Mutating a minibinder against RNase P component 4

Target, RNase P component 4: MPERSRNKPEWQIRIAKERIDILFSEAVKTKDTHLRKRYMRLAKKIGMRYNVRLGEKKRLFCSHCFHYFGAEAKRRLKNGKIVIACPGCKRIARQVYK

Starting binder: SYEEIVDLLLALLLALLKSFSEENSEEIEKEFSQLIKRMKSIFKKMDESVYEKTSNKAFREIIAFEKSFKSKITETAFDVIDEFILALDIYQ

In silico complex, binder last:
């Protein structure tokens, strides 16, 4: 990524990490689909700006429409991958199984 | 202090709500800029550890505000709140 994503002070990175954690915690608590999507979109924006990788948290939402995958999202195992049909945009997400 | 940051944050969020009930965008942008400048000035005076705690508590207040007023917050207003949240580099 270009220069704006480099050379961030550690204190900014720590704040960014905590904000990302707060957003995912709120997505678990919140039933509002629009707010859940906002939290996921914002978490990705923060991670991109401050070079904070989401890691396993990427599995919790749709990369296309930012729909949060709760326990209700239908997950299937196919060819060593977890296959999820996004309830929001209907696109297929494929995740490496463990 | 934390109380000063929360007060400015609430004033900022109320100004944002006022902006979407009024059609004078120039005056509203000026109020928003002035509040942001004041918040940045307060953050500059804090040591790093105090700022880090205060900033995250203020962020929780933004989230609480959005949950309370979600039906009154437009996508444009969310974009403005995003820019505020993303501007952690106050010293630049």
């Amino acid at each position: 990524m270009p220069e704006r994503s480099r050379n961030k002070p550690e204190w900014q990175i720590r704040i960014a990490k905590e904000r990302i954690d707060i957003l995912f915690s709120e997505a678990v608590k919140t039933k509002d689909t629009h707010l859940r999507k906002r939290y996921m979109r914002l978490a990705k924006k923060i991670g991109m700006r401050y070079n904070v990788r989401l890691g396993e948290k990427k599995r919790l939402f749709c990369s296309h429409c930012f729909h949060y995958f709760g326990a209700e999202a239908k997950r299937r195992l196919k060819n060593g991958k977890i296959v999820i049909a996004c309830p929001g945009c209907k696109r297929i997400a494929r995740q490496v199984y463990k | 202090s934390y109380e000063e940051i929360v007060d400015l944050l609430l004033a900022l969020l109320l100004a944002l709500l006022k902006s979407f009930s009024e059609e004078n965008s120039e005056e509203i942008e000026k109020e928003f800029s002035q509040l942001i400048k004041r918040m940045k000035s307060i953050f500059k005076k804090m040591d790093e550890s105090v700022y880090e705690k205060t900033s995250n508590k203020a962020f929780r207040e933004i989230i609480a505000f959005e949950k309370s007023f979600k039906s009154k917050i437009t996508e444009t207003a969310f974009d403005v709140i995003d820019e505020f949240i993303l501007a952690l580099d106050i010293y630049q």

All structures and effects on binding here are computed, so they are presumably fair estimates but are not measurements.

Problem: What happens in round 1, with alanine in place of the binder's Lys70 and proline in place of its Glu75?

Solution: Computed binding stays about level. Ala70 still touches target Leu35 but loses the salt bridge to Asp32, and Pro75 drops the hydrogen bond to target His34. These links seem dispensable. The starting binder remains the working design.

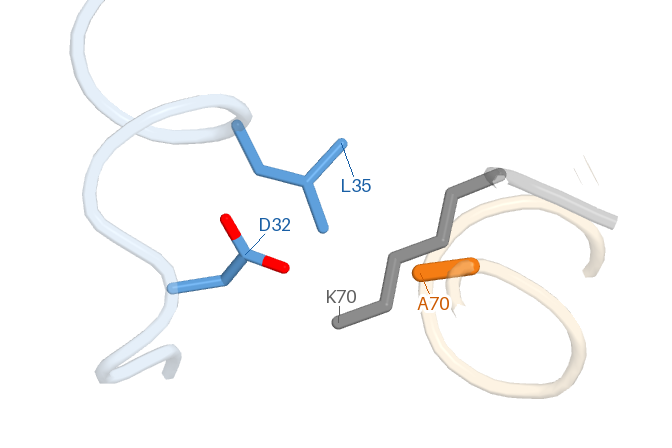
Alanine in place of Lys70 near Asp32 and Leu35, with the old side chain gray, the new one orange and target residues blue. Only one of the repeated predictions is pictured each time, with dashes for its possible hydrogen bonds; some don't hold up in repeat predictions, and the text doesn't count them.

Problem: Round 2 puts aspartate in place of Glu75. What follows?

Solution: There is little change in computed binding. The shorter acid still hydrogen-bonds to target His34. The mutation is not kept.

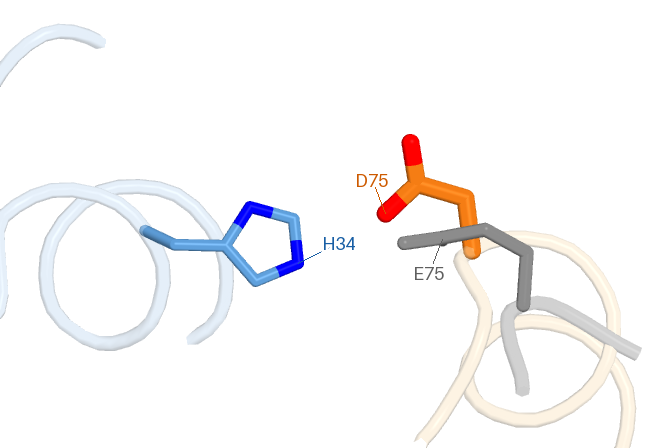
Aspartate in place of Glu75, with target His34.

Problem: How does round 3 fare, with arginine in place of Asn56 and phenylalanine in place of Leu86?

Solution: Computed binding goes up. Arg56 rests against target Glu18, as asparagine did, and adds a salt bridge. Phe86, on helix 4, keeps leucine's contacts with target Lys45 and Ile46 and lies against Arg49 and Tyr50, though a backbone hydrogen bond to Tyr50 goes. Either charge pairing or the broader ring could be responsible. Both mutations enter the working design.

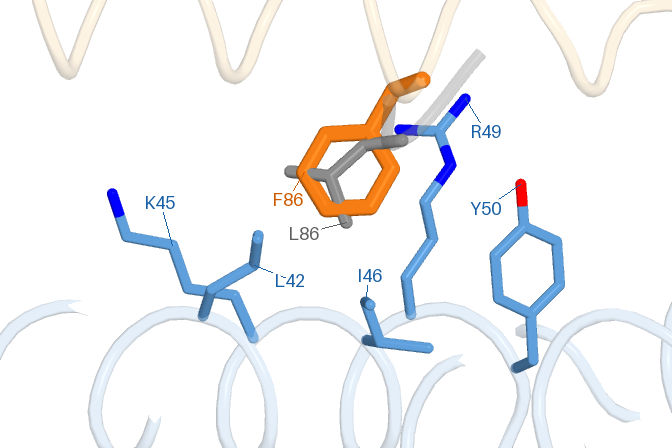
Phenylalanine in place of Leu86, with target Lys45, Ile46, Arg49 and Tyr50.

Problem: What about glutamine in place of Glu66 and asparagine in place of Tyr91, in round 4?

Solution: Computed binding goes down. Neutral Gln66 trades a salt bridge with target Arg38 for contact with Leu35, while Asn91 loses a faint touch on target Gln12. The binder shifts, and its Asp82 parts from target Lys45. The lost charge pairs may be the cause. Neither mutation stays.

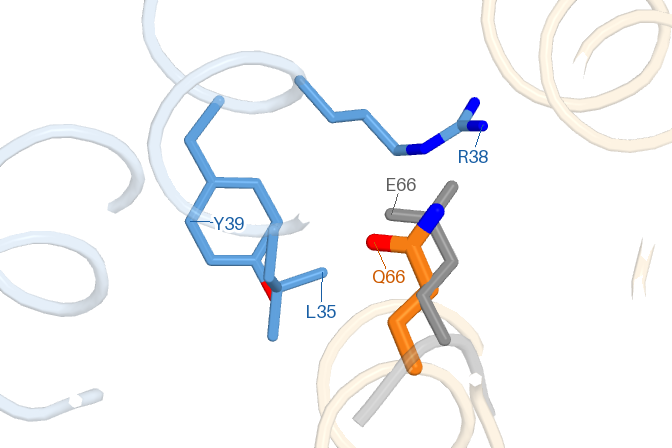
Glutamine in place of Glu66, with target Leu35 and Arg38.

Problem: Round 5 has threonine in place of Asp82 and tyrosine in place of Phe86. Which way does it go?

Solution: Computed binding falls. Asp82 pairs with target Arg38 and Lys45, whereas Thr82 only hydrogen-bonds to Arg38. The binder shifts, and Tyr86 leaves phenylalanine's site for target Leu42. Either mutation could be to blame, and both are dropped.

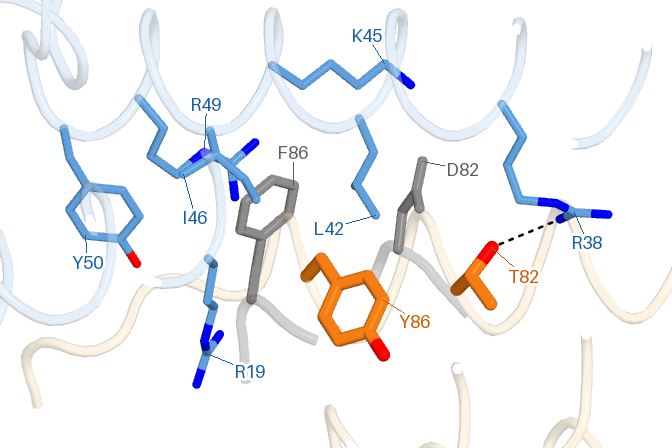
Threonine in place of Asp82 and tyrosine in place of Phe86, with target Arg38, Leu42 and Lys45.

Problem: What does isoleucine in place of Asp89 do in round 6?

Solution: Computed binding holds about steady. Aspartate's salt bridge to target Arg19 and hydrogen bonds to Gln12 and Tyr50 give way to packing against Ile15, Arg19 and Tyr50. Nonpolar contact apparently offsets the lost polar bonds. The working design keeps Asp89.

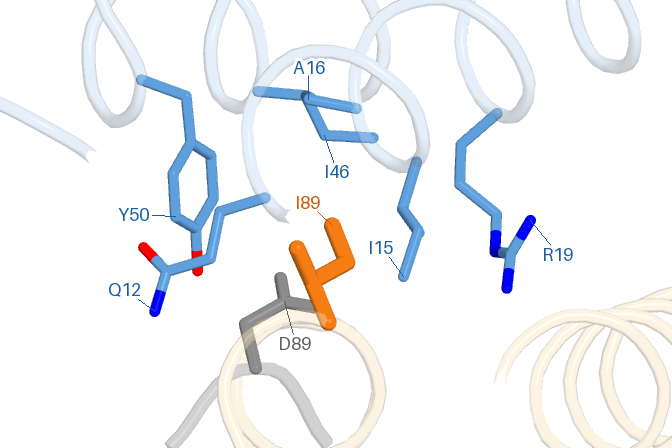
Isoleucine in place of Asp89, with target Ile15, Arg19 and Tyr50.

Problem: In round 7, what comes of aspartate in place of Glu66, arginine in place of Glu75 and isoleucine in place of Leu88?

Solution: Computed binding drops. Asp66 keeps the salt bridge to target Arg38 and adds a hydrogen bond to Tyr39, while positions 75 and 88 lose only marginal contacts. The cost may be indirect, as binder Asp82 loses target Lys45 and binder Phe78 loses target His34. Nothing carries forward.

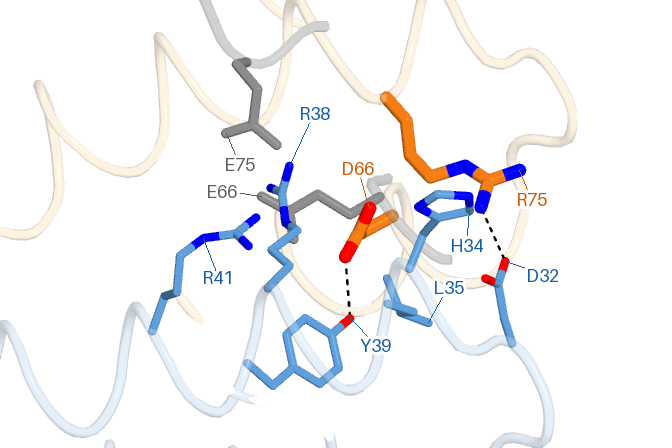
Aspartate in place of Glu66 and arginine in place of Glu75, with target His34, Arg38 and Tyr39.

Problem: Does glutamine in place of Lys67 matter in round 8?

Solution: Computed binding barely moves. The salt bridge to target Glu26 becomes a hydrogen bond, suggesting that a neutral polar partner suffices. Lys67 stays.

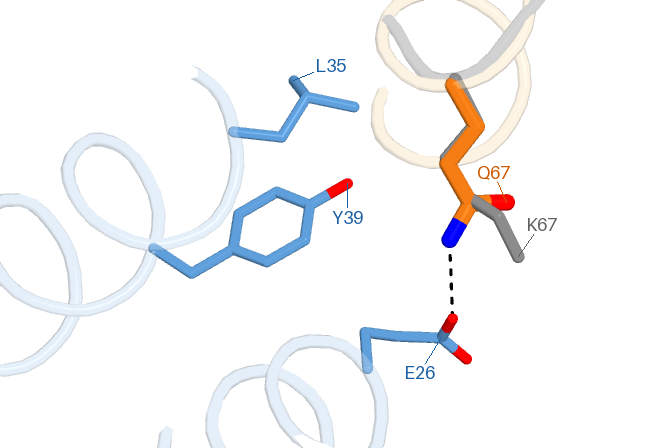
Glutamine in place of Lys67, with target Glu26.

Problem: Round 9 brings isoleucine in place of Glu48, arginine in place of Phe59 and valine in place of Phe86. What results?

Solution: Computed binding goes down sharply. No reliable arrangement of the complex emerges, so the new contacts are unknown. The mutations remove Glu48 from target Trp11, the Phe59 ring from target Arg19, Ile22, Leu23 and Leu42, and the Phe86 ring from its site. Losing the rings plausibly costs most. All are discarded.

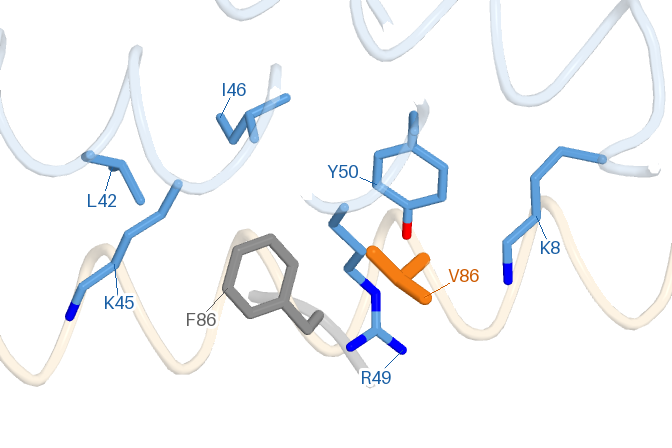
Valine in place of Phe86, laid onto the earlier pose, with target Lys45, Ile46 and Tyr50.

Problem: How does round 10 turn out, with phenylalanine in place of Tyr51, valine in place of Glu66 and aspartate in place of Phe86?

Solution: The fall in computed binding is large, and the binder shifts. Phe51 keeps target Trp11 but loses Ile15, and Val66 cannot pair with target Arg38. Asp86 forms a salt bridge with target Lys45, probably a poor substitute for the ring's packing, though the effects cannot be separated. None is kept.

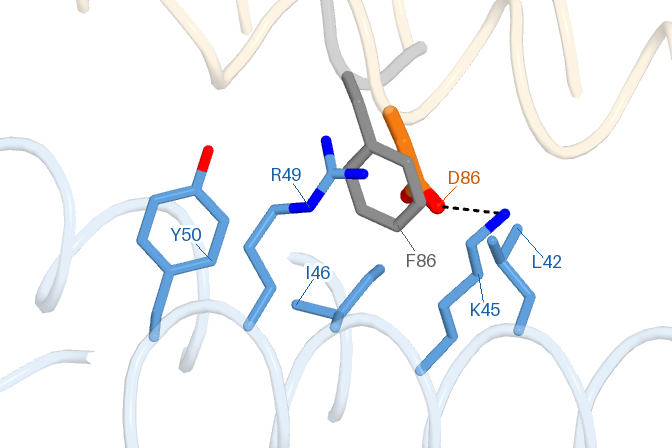
Aspartate in place of Phe86, with target Lys45, Ile46 and Tyr50.

Problem: What follows in round 11 from histidine in place of Glu52, proline in place of Asp82 and phenylalanine in place of Tyr91?

Solution: Computed binding plunges. His52 exchanges a salt bridge with target Arg14 for a hydrogen bond to Glu18, and Phe91 settles against target Trp11 and Gln12. Pro82 touches target Arg38 but forms no salt bridges and may strain helix 4, making it the likeliest culprit. The working design stands.

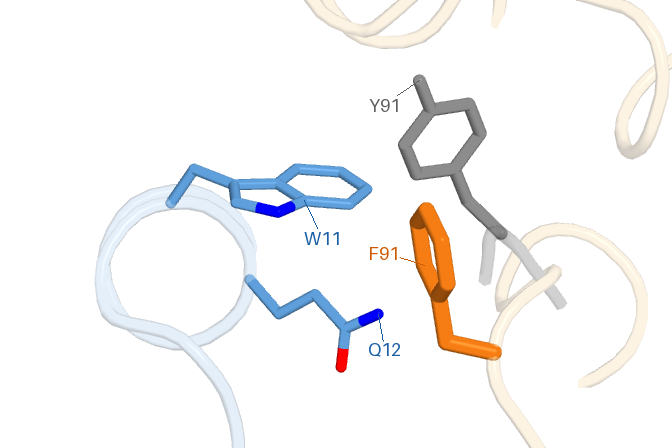
Phenylalanine in place of Tyr91, with target Trp11 and Gln12 and the old binder laid onto the new pose.

Problem: Round 12 uses methionine in place of Glu52 and proline in place of Tyr91. What changes?

Solution: Computed binding is much the same. Met52 keeps contact with target Ile15 without the Arg14 salt bridge, which therefore looks optional. Pro91 meets target Trp11. Neither is adopted.

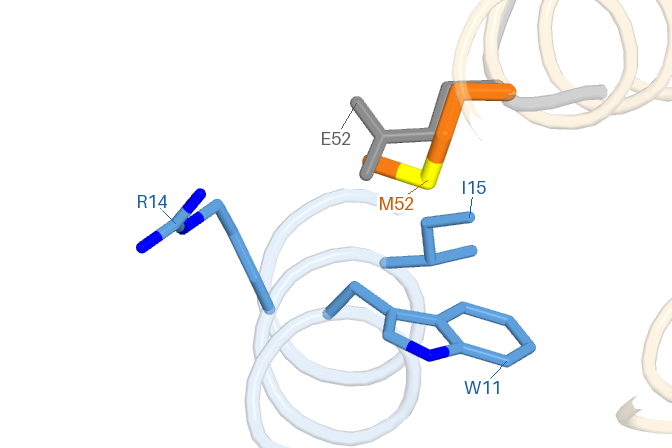
Methionine in place of Glu52, with target Arg14 and Ile15.

Problem: What is the effect of serine in place of Asp82 in round 13?

Solution: Computed binding goes down steeply. Serine only grazes target Leu42, and the salt bridges to Arg38 and Lys45 vanish. This lone mutation suggests that the basic patch needs an acid, consistent with the threonine and proline rounds. Asp82 stays.

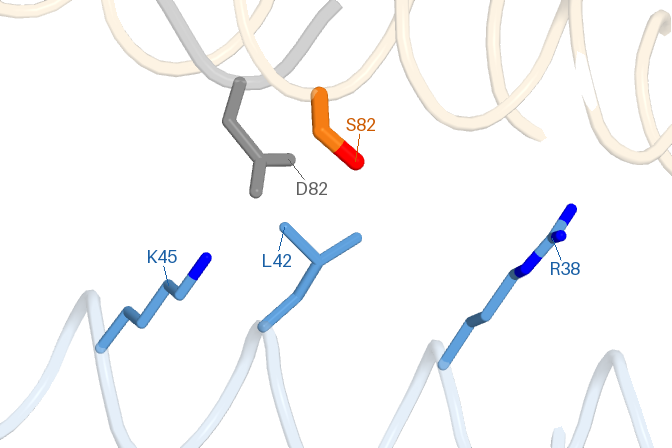
Serine in place of Asp82, with target Arg38, Leu42 and Lys45.

Problem: And histidine in place of Phe59, in round 14?

Solution: Computed binding suffers a large drop. This helix 3 position still touches target Arg19 and Leu23 but loses Ile22 and Leu42. The smaller, more polar ring probably covers this greasy patch poorly. Phe59 stays.

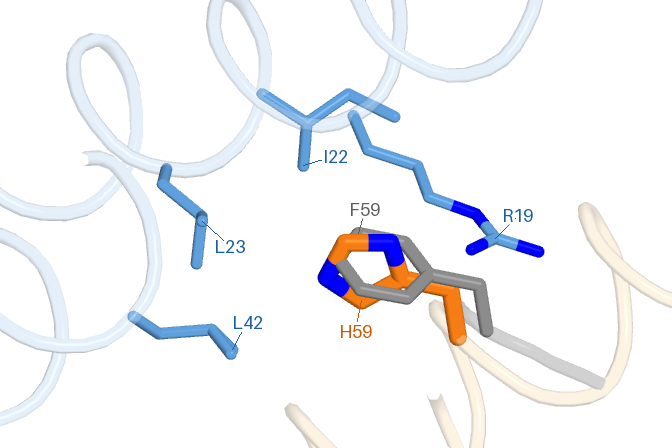
Histidine in place of Phe59, with target Arg19, Ile22, Leu23 and Leu42.

Problem: Where does round 15 lead, with aspartate in place of Glu52, lysine in place of Phe59 and isoleucine in place of Phe86?

Solution: Computed binding falls far, and the complex is too uncertain to read contacts from. Lysine would put charge on the nonpolar patch beside target Arg19, a plausible cause, although the other mutations may contribute. All are set aside.

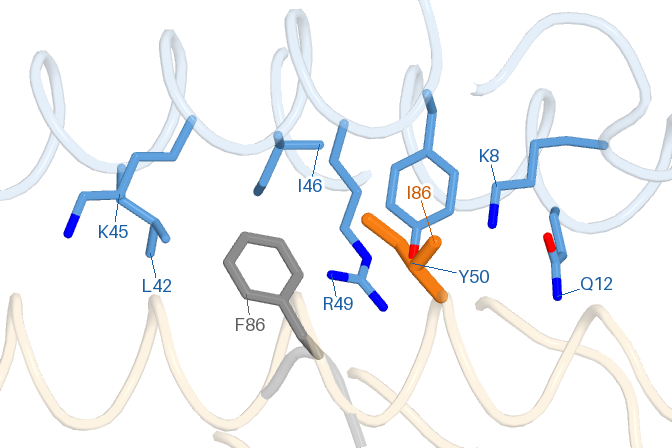
Isoleucine in place of Phe86, laid onto the earlier pose, with target Lys45, Ile46 and Tyr50.

Problem: What do alanine in place of Phe32, isoleucine in place of Asp89 and glutamate in place of Ile90 do in round 16?

Solution: Computed binding rises. Binder position 32 makes no lasting target contact before or after. Ile89 again replaces polar bonds with packing, on target Gln12, Ile15, Arg19 and Tyr50. Unlike the unengaged Ile90, Glu90 forms a salt bridge with target Arg49 and a hydrogen bond with Tyr50. Since Ile89 alone changes little, Glu90 is a likely contributor, but it is not isolated. All three join the working design.

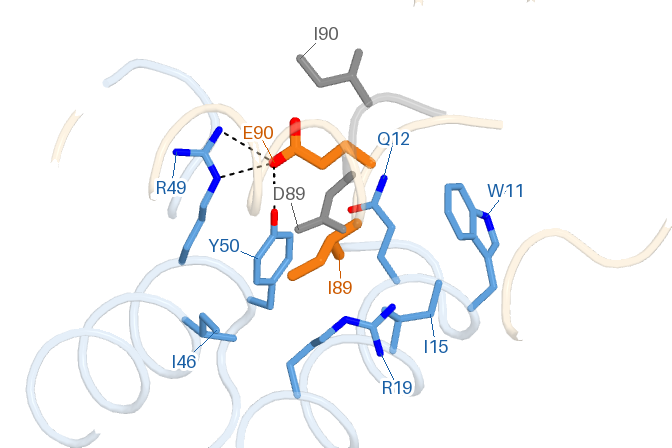
Isoleucine in place of Asp89 and glutamate in place of Ile90, with target Ile15, Arg49 and Tyr50.

Problem: Round 17 places tyrosine in place of Glu52, asparagine in place of Arg56 and aspartate in place of Glu66. How does it fare?

Solution: Computed binding declines. Tyr52 loses target Arg14 and Ile15. Asn56 leaves target Glu18 for Arg19 and Ile22, while Asp66 still pairs with target Arg38. The losses at 52 and 56 may explain the result. None is retained.

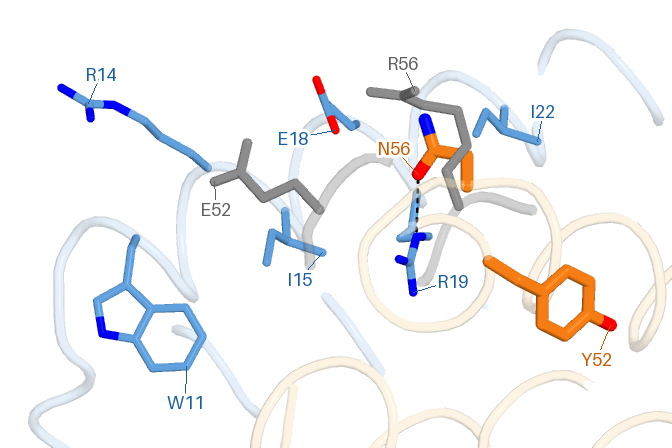
Tyrosine in place of Glu52 and asparagine in place of Arg56, with target Arg14, Ile15 and Glu18.

Problem: What does arginine in place of Tyr91 bring in round 18?

Solution: Computed binding goes up. Tyrosine only brushes target Trp11, whereas arginine lies against it, and binder Tyr51 regains contact there too. Pro91 and Phe91 also reach Trp11 in rounds that bring no gain, so something particular to arginine, perhaps a cation's attraction to the aromatic ring, may matter. The mutation is kept.

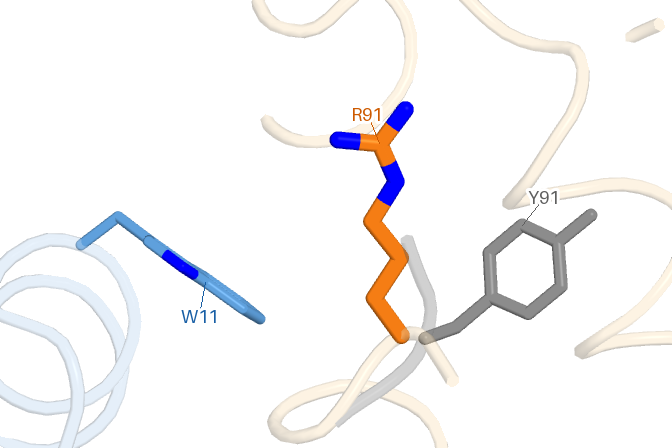
Arginine in place of Tyr91, with target Trp11.

This working design is the best overall, with computed binding far above the start. It carries Ala32, Arg56, Phe86, Ile89, Glu90 and Arg91.

Final binder: SYEEIVDLLLALLLALLKSFSEENSEEIEKEASQLIKRMKSIFKKMDESVYEKTSRKAFREIIAFEKSFKSKITETAFDVIDEFIFALIERQ

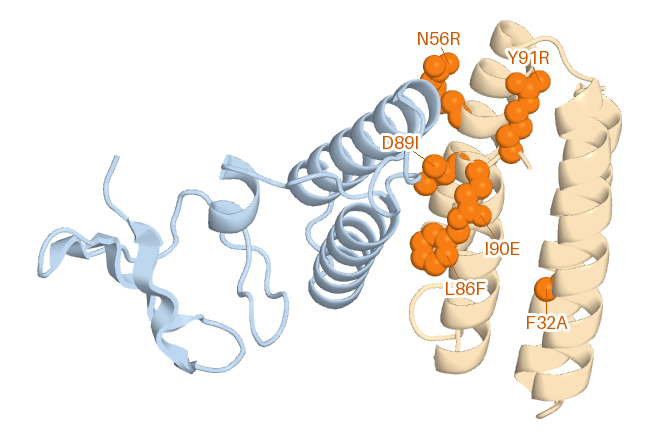
The final complex, target pale blue and binder pale orange, with side chains that differ from the start as orange spheres.

The predictions most clearly favor phenylalanine at binder position 59, against target Ile22 and Leu23, and aspartate at 82, between target Arg38 and Lys45. They also favor arginine at 91, on target Trp11. Support from combined mutations points to arginine at 56 for target Glu18, phenylalanine at 86 along target Lys45 and Arg49, and glutamate at 90 for target Arg49 and Tyr50, beside a nonpolar Ile89. Binder positions 67, 70 and 75 tolerate some change. The predictions argue against polar or charged side chains at 59, removing the acid at 82 and, less certainly, replacing Phe86 or Glu66.